# Editing an antibody Fv against a bacterial response regulator

The surface this antibody covers is a short strand flanked by helices, with acidic side chains on one side, arginines on the other, and exposed aromatic rings nearby. It belongs to a two-component system response regulator from Anaerolineae, and the sequence shown may be a single domain of that protein.

Target: MVHDMAPVKPISVLYIEDNFINVRLVRRMLRQTTYEVAWAESVQAGIDAALDEHPDIFILDMHIPEVSGYDALKLIKEDDALKRIPVIVLTADPSEILREKCVALGVDDYQFKPVSRQRLLQSLNQISKKRA

Starting Fv: VH: EVQLVESGGGLVQPGGSLRLSCAASGFTIKNLKIHWVRQAPGKGLEWVAVIDLKAGTTAYADSVKGRFTISADTSKNTAYLQMNSLRAEDTAVYYCARIRSGYPGGFAYWGQGTLVTVSS VL: DIQMTQSPSSLSASVGDRVTITCRASQDVKYLLAWYQQKPGKAPKLLIYSIETLASGVPSRFSGSGSGTDFTLTISSLQPEDFATYYCQQSRSLPITFGQGTKVEIK

Backbone model:
């Protein structure tokens, strides 16, 4: 039986990541989902993009040249316009000290690379439900 | 909703001047780039100019350099294209356009265009 | 300046046909390659940015591919509403440049 489904509004995800290859991978993982992936290649470009068009979710790579990912997270959490936007951290750094610092700043998830499609979608879906 | 609306087009004689406006709504132009792109009747698209309101810089196509000036008034959320020393080859529909932040590589937002006709 | 050359200049095809349009850049444009659709009397509409990523609301029958200097727009099954002119565009360097356009006519 044919069912009539209304168009689902995209959930915007702003991925702050300096490597296009990683962005392409995440965009391909999220094809045919409700998630639309914006990209910023630096922390400042990410903040500027978020202030122009507020994302529903940040994904933050902790290994961005020039500015530490922890300092980037602090900038986001200190900005009155951005601090309420959920943040997923992706990192290759196994430091438990760094993890504890990010958790103390209130990140919504903390994942080690390489991330799987299943793990990423679970996190995105859980965050999206909490916002409802 | 993001919108760009051009105005100020019309008929002008060669050597004349005209000022186009690009009024923005649904976003603030401060710290963004606004571009002008034109299309002569029956022809393709030609990039004309950009203003980078974050860097405070401008750039122009060689075909208009020295004759056209792009500017903006952030208090009115409007960009402008001052066109001086107009020539018949400047006859075109003029669009303002911008890239959607976080989605590099293409103009996601365009106005409807305003026609400039340069004719005796 | 980076020149963008499209091929073919025009084509005619039937509904349901697979259509392929190519675009060549005179220099490497990295990922900064976009495709537009334009119908008569309308502003261009962004179809694809970053070589292969569909803009919001664009049907999945459109796809983009390529790298460096050689790029392709494909319409997998042409529909009557796809009658339009298509442009490629690079934004790696100023001046921003467009291909000369490809007019797609439905038989």
């Amino acid at each position: 039986m044919v069912h009539d489904m209304a168009p689902v509004k995209p959930i915007s995800v702003l991925y702050i990541e300096d490597n296009f290859i990683n962005v392409r991978l995440v965009r391909r993982m999220l094809r045919q989902t409700t998630y639309e992936v914006a990209w910023a290649e630096s922390v400042q470009a990410g903040i500027d993009a978020a202030l122009d068009e507020h994302p529903d979710i940040f994904i933050l790579d902790m290994h961005i040249p020039e500015v530490s990912g922890y300092d980037a997270l602090k900038l986001i959490k200190e900005d009155d316009a951005l601090k309420r936007i959920p943040v997923i951290v992706l990192t290759a750094d196994p430091s438990e000290i760094l993890r504890e610092k990010c958790v103390a700043l209130g990140v919504d998830d903390y994942q080690f690379k390489p991330v799987s499609r299943q793990r990423l979608l679970q996190s995105l879906n859980q965050i999206s439900k909490k916002r409802a | 909703e993001v919108q760009l609306v051009e105005s100020g087009g019309g008929l002008v004689q060669p050597g004349g001047s005209l000022r186009l406006s690009c009024a923005a709504s649904g976003f603030t132009i401060k710290n963004l780039k606004i571009h002008w792109v034109r299309q002569a009747p029956g022809k393709g698209l030609e990039w004309v100019a950009v203003i980078d309101l974050k860097a405070g810089t401008t750039a122009y196509a060689d075909s208009v350099k020295g004759r056209f000036t792009i500017s903006a008034d952030t208090s009115k959320n409007t960009a402008y294209l001052q066109m001086n020393s107009l020539r018949a080859e400047d006859t075109a529909v003029y669009y303002c356009a911008r890239i959607r932040s976080g989605y590099p590589g293409g103009f996601a937002y365009w106005g409807q265009g305003t026609l400039v006709t340069v004719s005796s | 300046d980076i020149q963008m050359t499209q091929s073919p200049s025009s084509l005619s095809a039937s509904v349901g046909d697979r259509v392929t349009i190519t675009c060549r850049a005179s220099q490497d444009v990295k990922y900064l390659l976009a495709w537009y659709q334009q119908k008569p009397g309308k502003a261009p509409k962004l179809l694809i940015y970053s070589i292969e990523t569909l803009a919001s609301g664009v049907p999945s029958r459109f796809s983009g591919s390529g790298s460096g200097t050689d790029f392709t727009l494909t319409i997998s099954s042409l529909q009557p509403e796809d009658f339009a002119t298509y442009y490629c565009q690079q934004s790696r360097s100023l001046p921003i440049t467009f291909g000369q356009g490809t007019k797609v006519e439905i038989k």

All structures and outcomes described here were predicted by computation, and none was measured in an experiment. Numbering runs sequentially along each chain rather than following an antibody scheme. Binder residues are labelled heavy-chain or light-chain, and each round was compared with the running best, initially the starting Fv.

## Round 1: heavy-chain S101→M / light-chain Y31→F

Heavy-chain S101, in CDR-H3, sat against target A49 and D52 and hydrogen-bonded to D52. Light-chain Y31, in CDR-L1, lay against target F20 and W39. The variant looked like a worse binder than the running best in the prediction and was dropped.

Phenylalanine kept the aromatic contacts. Methionine reached target D48 but lost the hydrogen bond, and heavy-chain L32 lost contact with target D52. Disruption around that aspartate is a plausible cause, though the edits were not separated.

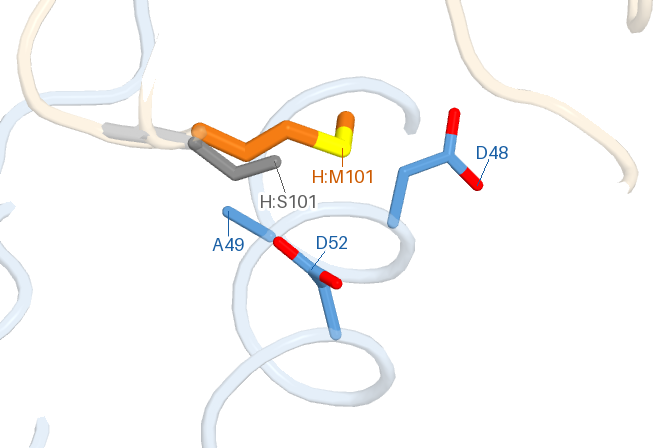
Heavy-chain S101→M, with the old side chain in gray, the new one in orange, and target D48, A49 and D52 in blue. These views use one predicted model apiece and draw its polar contacts as dashes; the text follows the consensus of the predictions, so the two can differ.

## Round 2: heavy-chain Y103→F

Heavy-chain Y103, in CDR-H3, rested on E36 and A38 of the target strand and hydrogen-bonded to E36. In this variant, the predicted interaction with the target was strengthened, and it became the running best.

Phenylalanine gave up the hydrogen bond, kept the packing and added target V37. A partly buried hydroxyl must repay the cost of shedding water, so removing it may have eased that cost and let the ring settle along the strand.

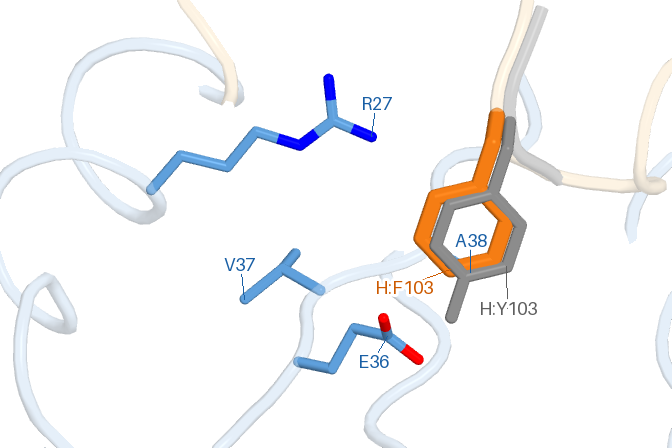
Heavy-chain Y103→F with target R27, E36, V37 and A38.

## Round 3: heavy-chain S101→L / light-chain T53→A

Heavy-chain S101 hydrogen-bonded to target D52, while light-chain T53, in CDR-L2, only grazed target R27. Together the edits lowered predicted affinity and were not kept.

Leucine, like methionine, touched target D48, A49 and D52 without the hydrogen bond. Alanine still grazed target R27, and light-chain Y49 now leaned on that arginine. Heavy-chain Y109 also gained a hydrogen bond to target E53. Taken with round 1, this suggests that the acidic helix prefers a small polar neighbor, although both rounds included another edit.

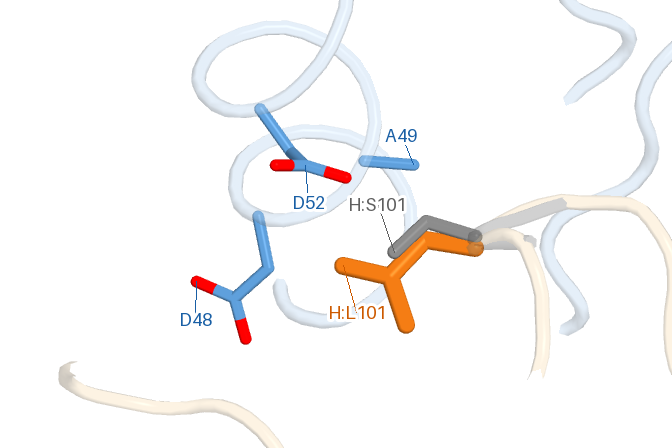
Heavy-chain S101→L with target D48, A49 and D52.

## Round 4: light-chain S50→G

Light-chain S50, in CDR-L2, made glancing contact with target F20 and R27. As modelled, the variant looked like a worse binder than the running best, so serine stayed.

Glycine made no lasting contact with the target. It may have left a small gap or made the loop more flexible.

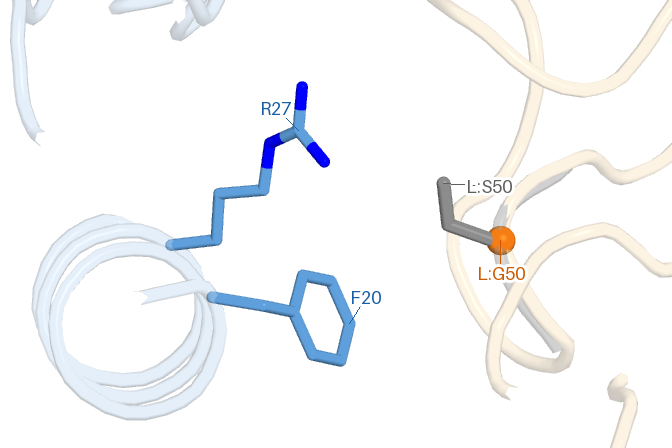
Light-chain S50→G with target F20 and R27.

## Round 5: light-chain E52→V / S56→H

In CDR-L2, light-chain E52 lay against target R24 and formed salt bridges with R28 and R31. Light-chain S56 brushed target P10 and E36. In this variant, the computed interaction was weakened, and both edits were discarded.

Valine still touched target R24, histidine settled against target P10, and light-chain Y31 gained a hydrogen bond to target E41. The salt bridges were gone, however, and losing a negative charge beside clustered arginines probably outweighed those gains.

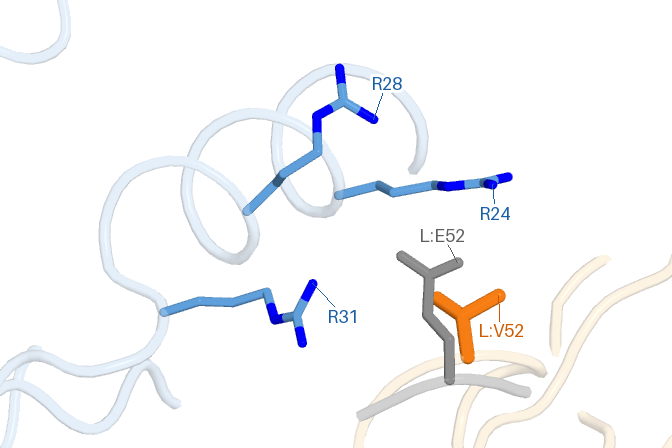
Light-chain E52→V with target R24, R28 and R31.

## Round 6: heavy-chain I34→M

Heavy-chain I34, in CDR-H1, had no persistent contact with the target. The edit left predicted affinity about the same and was not adopted.

Methionine made no contact either, so the domain appeared to tolerate this hydrophobic exchange.

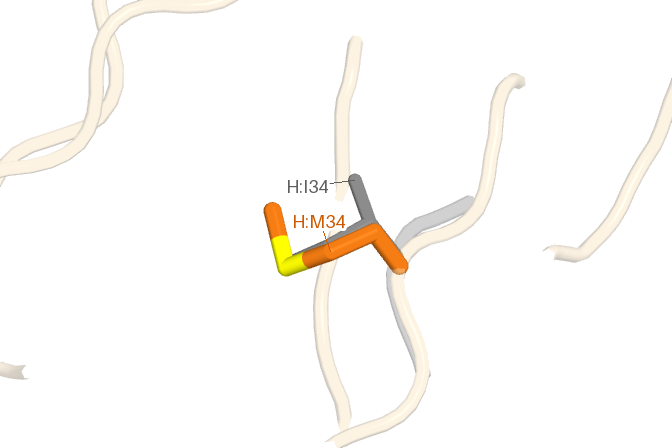
Heavy-chain I34→M, with no target residue close enough to draw.

## Round 7: light-chain T53→A / S91→G

Light-chain T53 skimmed target R27, and light-chain S91, in CDR-L3, did not engage the target. The variant looked like a better binder than the running best in the prediction, and both edits were carried forward.

Neither new residue added a contact, but the framework residue light-chain Y49 came to rest on target R27. That also happened in round 3, which shared the alanine, so a smaller neighbor may let the ring meet the arginine. Glycine may have helped by adjusting its loop, and neither edit can take sole credit.

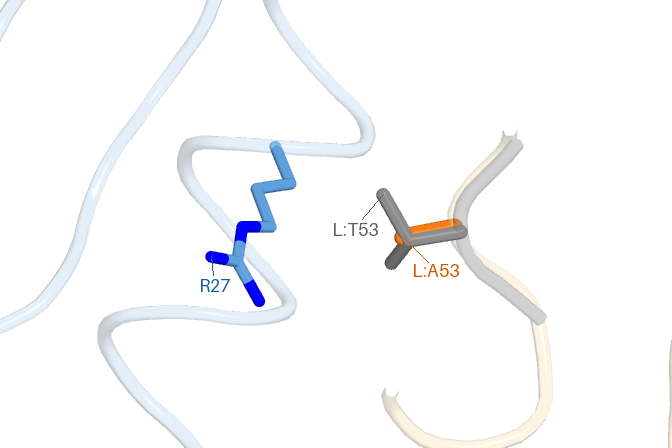
Light-chain T53→A with target R27.

## Round 8: heavy-chain F103→S / light-chain A53→T

Heavy-chain F103 covered target E36, V37 and A38, and light-chain A53 lightly touched target R27. In this variant, the predicted interaction was greatly weakened, and the running best stood.

The antibody could not be placed reliably on the target, so no new contacts could be read. Losing the ring that covered the strand is a likely cause, though restoring threonine may have contributed.

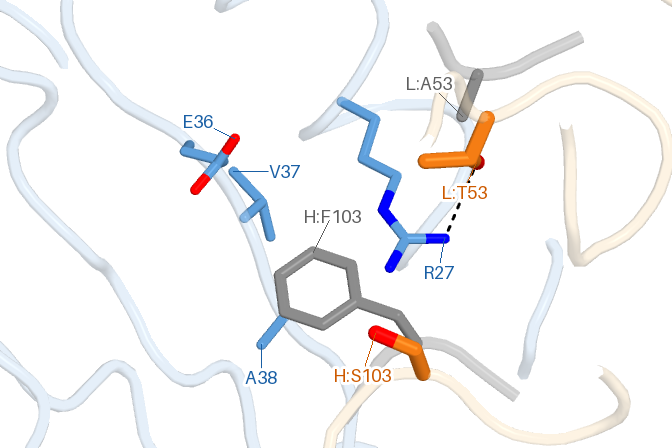
Heavy-chain F103→S / light-chain A53→T with target R27, E36, V37 and A38.

## Round 9: heavy-chain F103→E / light-chain Y49→E

Heavy-chain F103 lay along the target strand, and light-chain Y49 against target R27. These edits sharply lowered predicted affinity and were rejected.

The antibody shifted on the target. Heavy-chain E103 formed a salt bridge with target R27 and hydrogen-bonded to the backbone of target W39, while light-chain E49 found no stable partner. Other contacts appeared, but heavy-chain R100 lost its salt bridges to target E36 and E53, and heavy-chain L32 left target D52. Replacing both rings with charges apparently cost more than the new arrangement returned.

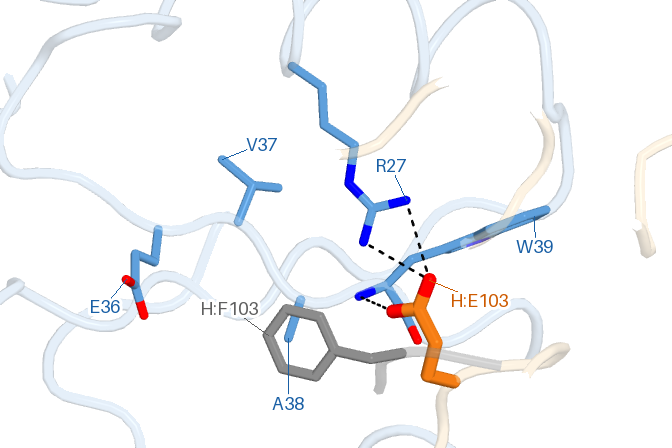
Heavy-chain F103→E with target R27, E36, V37, A38 and W39.

## Round 10: heavy-chain L32→R / light-chain Y31→F

Heavy-chain L32, in CDR-H1, touched target D52. Light-chain Y31 lay against target F20 and W39 and by now also hydrogen-bonded to E41. The modelled variant looked like a worse binder than the running best and was set aside.

Arginine added a salt bridge to target D52, while phenylalanine retained only target F20. The lost tyrosine contacts may explain the result. The new charge may also have added little, since heavy-chain R98 already paired with that aspartate.

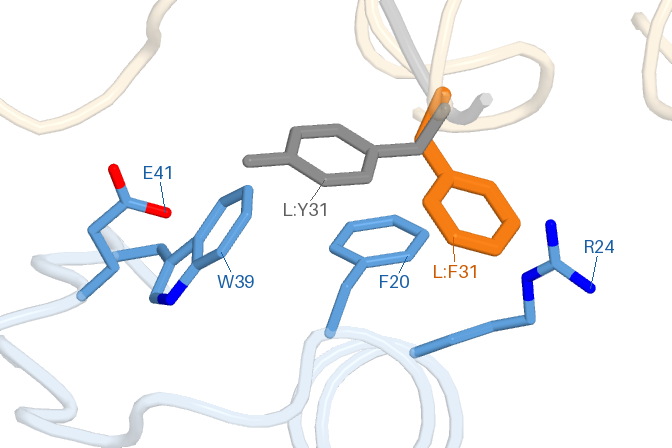
Light-chain Y31→F with target F20, R24, W39 and E41.

## Round 11: light-chain I96→V

Light-chain I96, in CDR-L3, had no consistent target partner. In the valine variant, the predicted interaction was preserved, and the running best stayed as it was.

Valine also stayed clear of the target, so the missing methylene group probably mattered little.

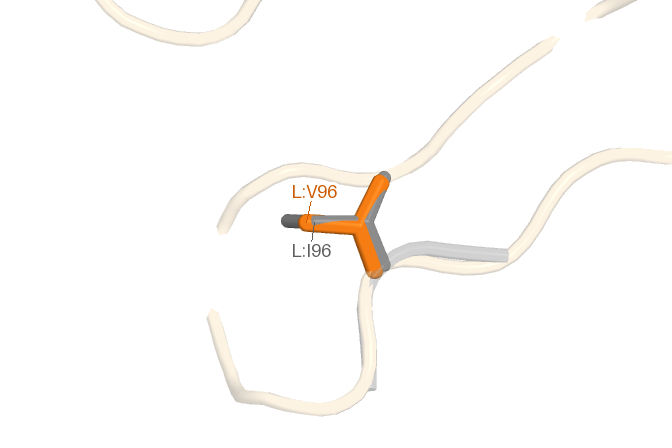
Light-chain I96→V, with no target residue near enough to show.

## Round 12: heavy-chain T57→S

Heavy-chain T57, in CDR-H2, made no sustained contact with the target. The edit kept computed affinity essentially unchanged and was not retained.

Serine likewise found no partner, which fits a conservative change outside the contact surface.

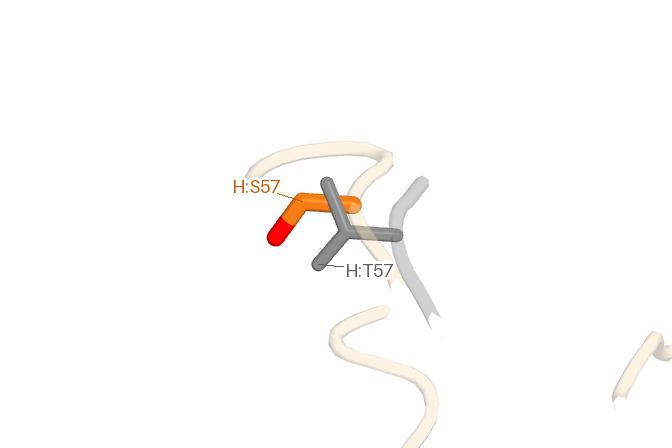
Heavy-chain T57→S, with no target residue within drawing range.

## Round 13: heavy-chain A108→H

Heavy-chain A108 belonged to CDR-H3 but did not engage the target. In the prediction, the variant looked like neither a better nor a worse binder than the running best, so alanine remained.

Histidine gained no contact despite its size, suggesting that this position had spare room but no target residue within easy reach.

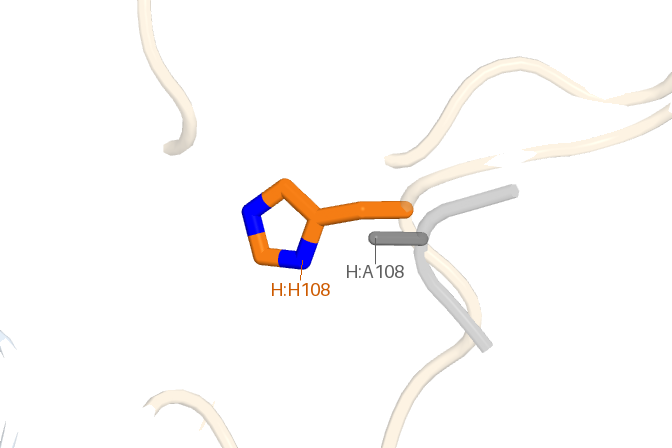
Heavy-chain A108→H, with no target residue close enough to appear.

## Round 14: heavy-chain F103→Y / light-chain L33→F

Heavy-chain F103 rested on target E36, V37 and A38, while light-chain L33, in CDR-L1, had no regular target contact. In this variant, the modelled interaction was weakened, and neither edit was kept.

Tyrosine maintained the packing and regained its hydrogen bond to target E36. Light-chain F33 did not engage the target, and light-chain S50 lost the packing it had by then made against target F20. The result agrees with round 2, although the bulkier light-chain residue may also have disturbed its neighbors.

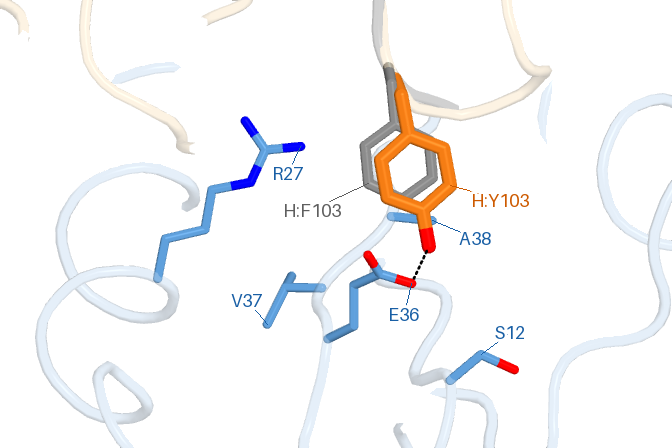
Heavy-chain F103→Y with target S12, R27, E36, V37 and A38.

## The final design

The overall best carried heavy-chain Y103→F and light-chain T53→A / S91→G. It was predicted to bind better than the starting Fv, with a confidently modelled interface.

Final Fv: VH: EVQLVESGGGLVQPGGSLRLSCAASGFTIKNLKIHWVRQAPGKGLEWVAVIDLKAGTTAYADSVKGRFTISADTSKNTAYLQMNSLRAEDTAVYYCARIRSGFPGGFAYWGQGTLVTVSS VL: DIQMTQSPSSLSASVGDRVTITCRASQDVKYLLAWYQQKPGKAPKLLIYSIEALASGVPSRFSGSGSGTDFTLTISSLQPEDFATYYCQQGRSLPITFGQGTKVEIK

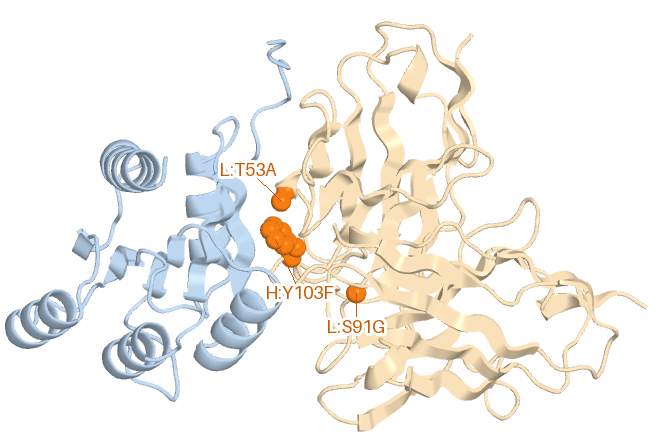
The whole final complex, with the target in pale blue, the binder in pale orange, and side chains that differ from the start as orange spheres.

## What this target wants from a binder

Along the target strand, the predictions favor a nonpolar aromatic ring at heavy-chain 103, covering target E36, V37 and A38. Beside it, target W39 is held by a backbone hydrogen bond with heavy-chain G102 and by packing from heavy-chain P104 and light-chain Y31. That tyrosine also reaches target F20 and E41.

On the flanks, the favored designs match charge with charge. Heavy-chain K54 pairs with target D48, heavy-chain R98 with target D52, and heavy-chain R100 with target E36 and E53, while the small, polar heavy-chain S101 hydrogen-bonds to target D52. On the basic side, light-chain E52 meets target R28 and R31, light-chain S50 rests on target F20, and light-chain Y49 lies on target R27. Small residues at light-chain 53 and 91 were favored as a pair.

The predictions argue against glycine at light-chain 50. With less certainty, because the edits came in pairs, they also disfavor bulky hydrophobic residues at heavy-chain 101, serine or glutamate at heavy-chain 103, and removing the light-chain Y31 hydroxyl, Y49 ring or E52 charge. Single edits away from the contact surface made little predicted difference, and an added hydrogen bond or salt bridge did not guarantee a better design.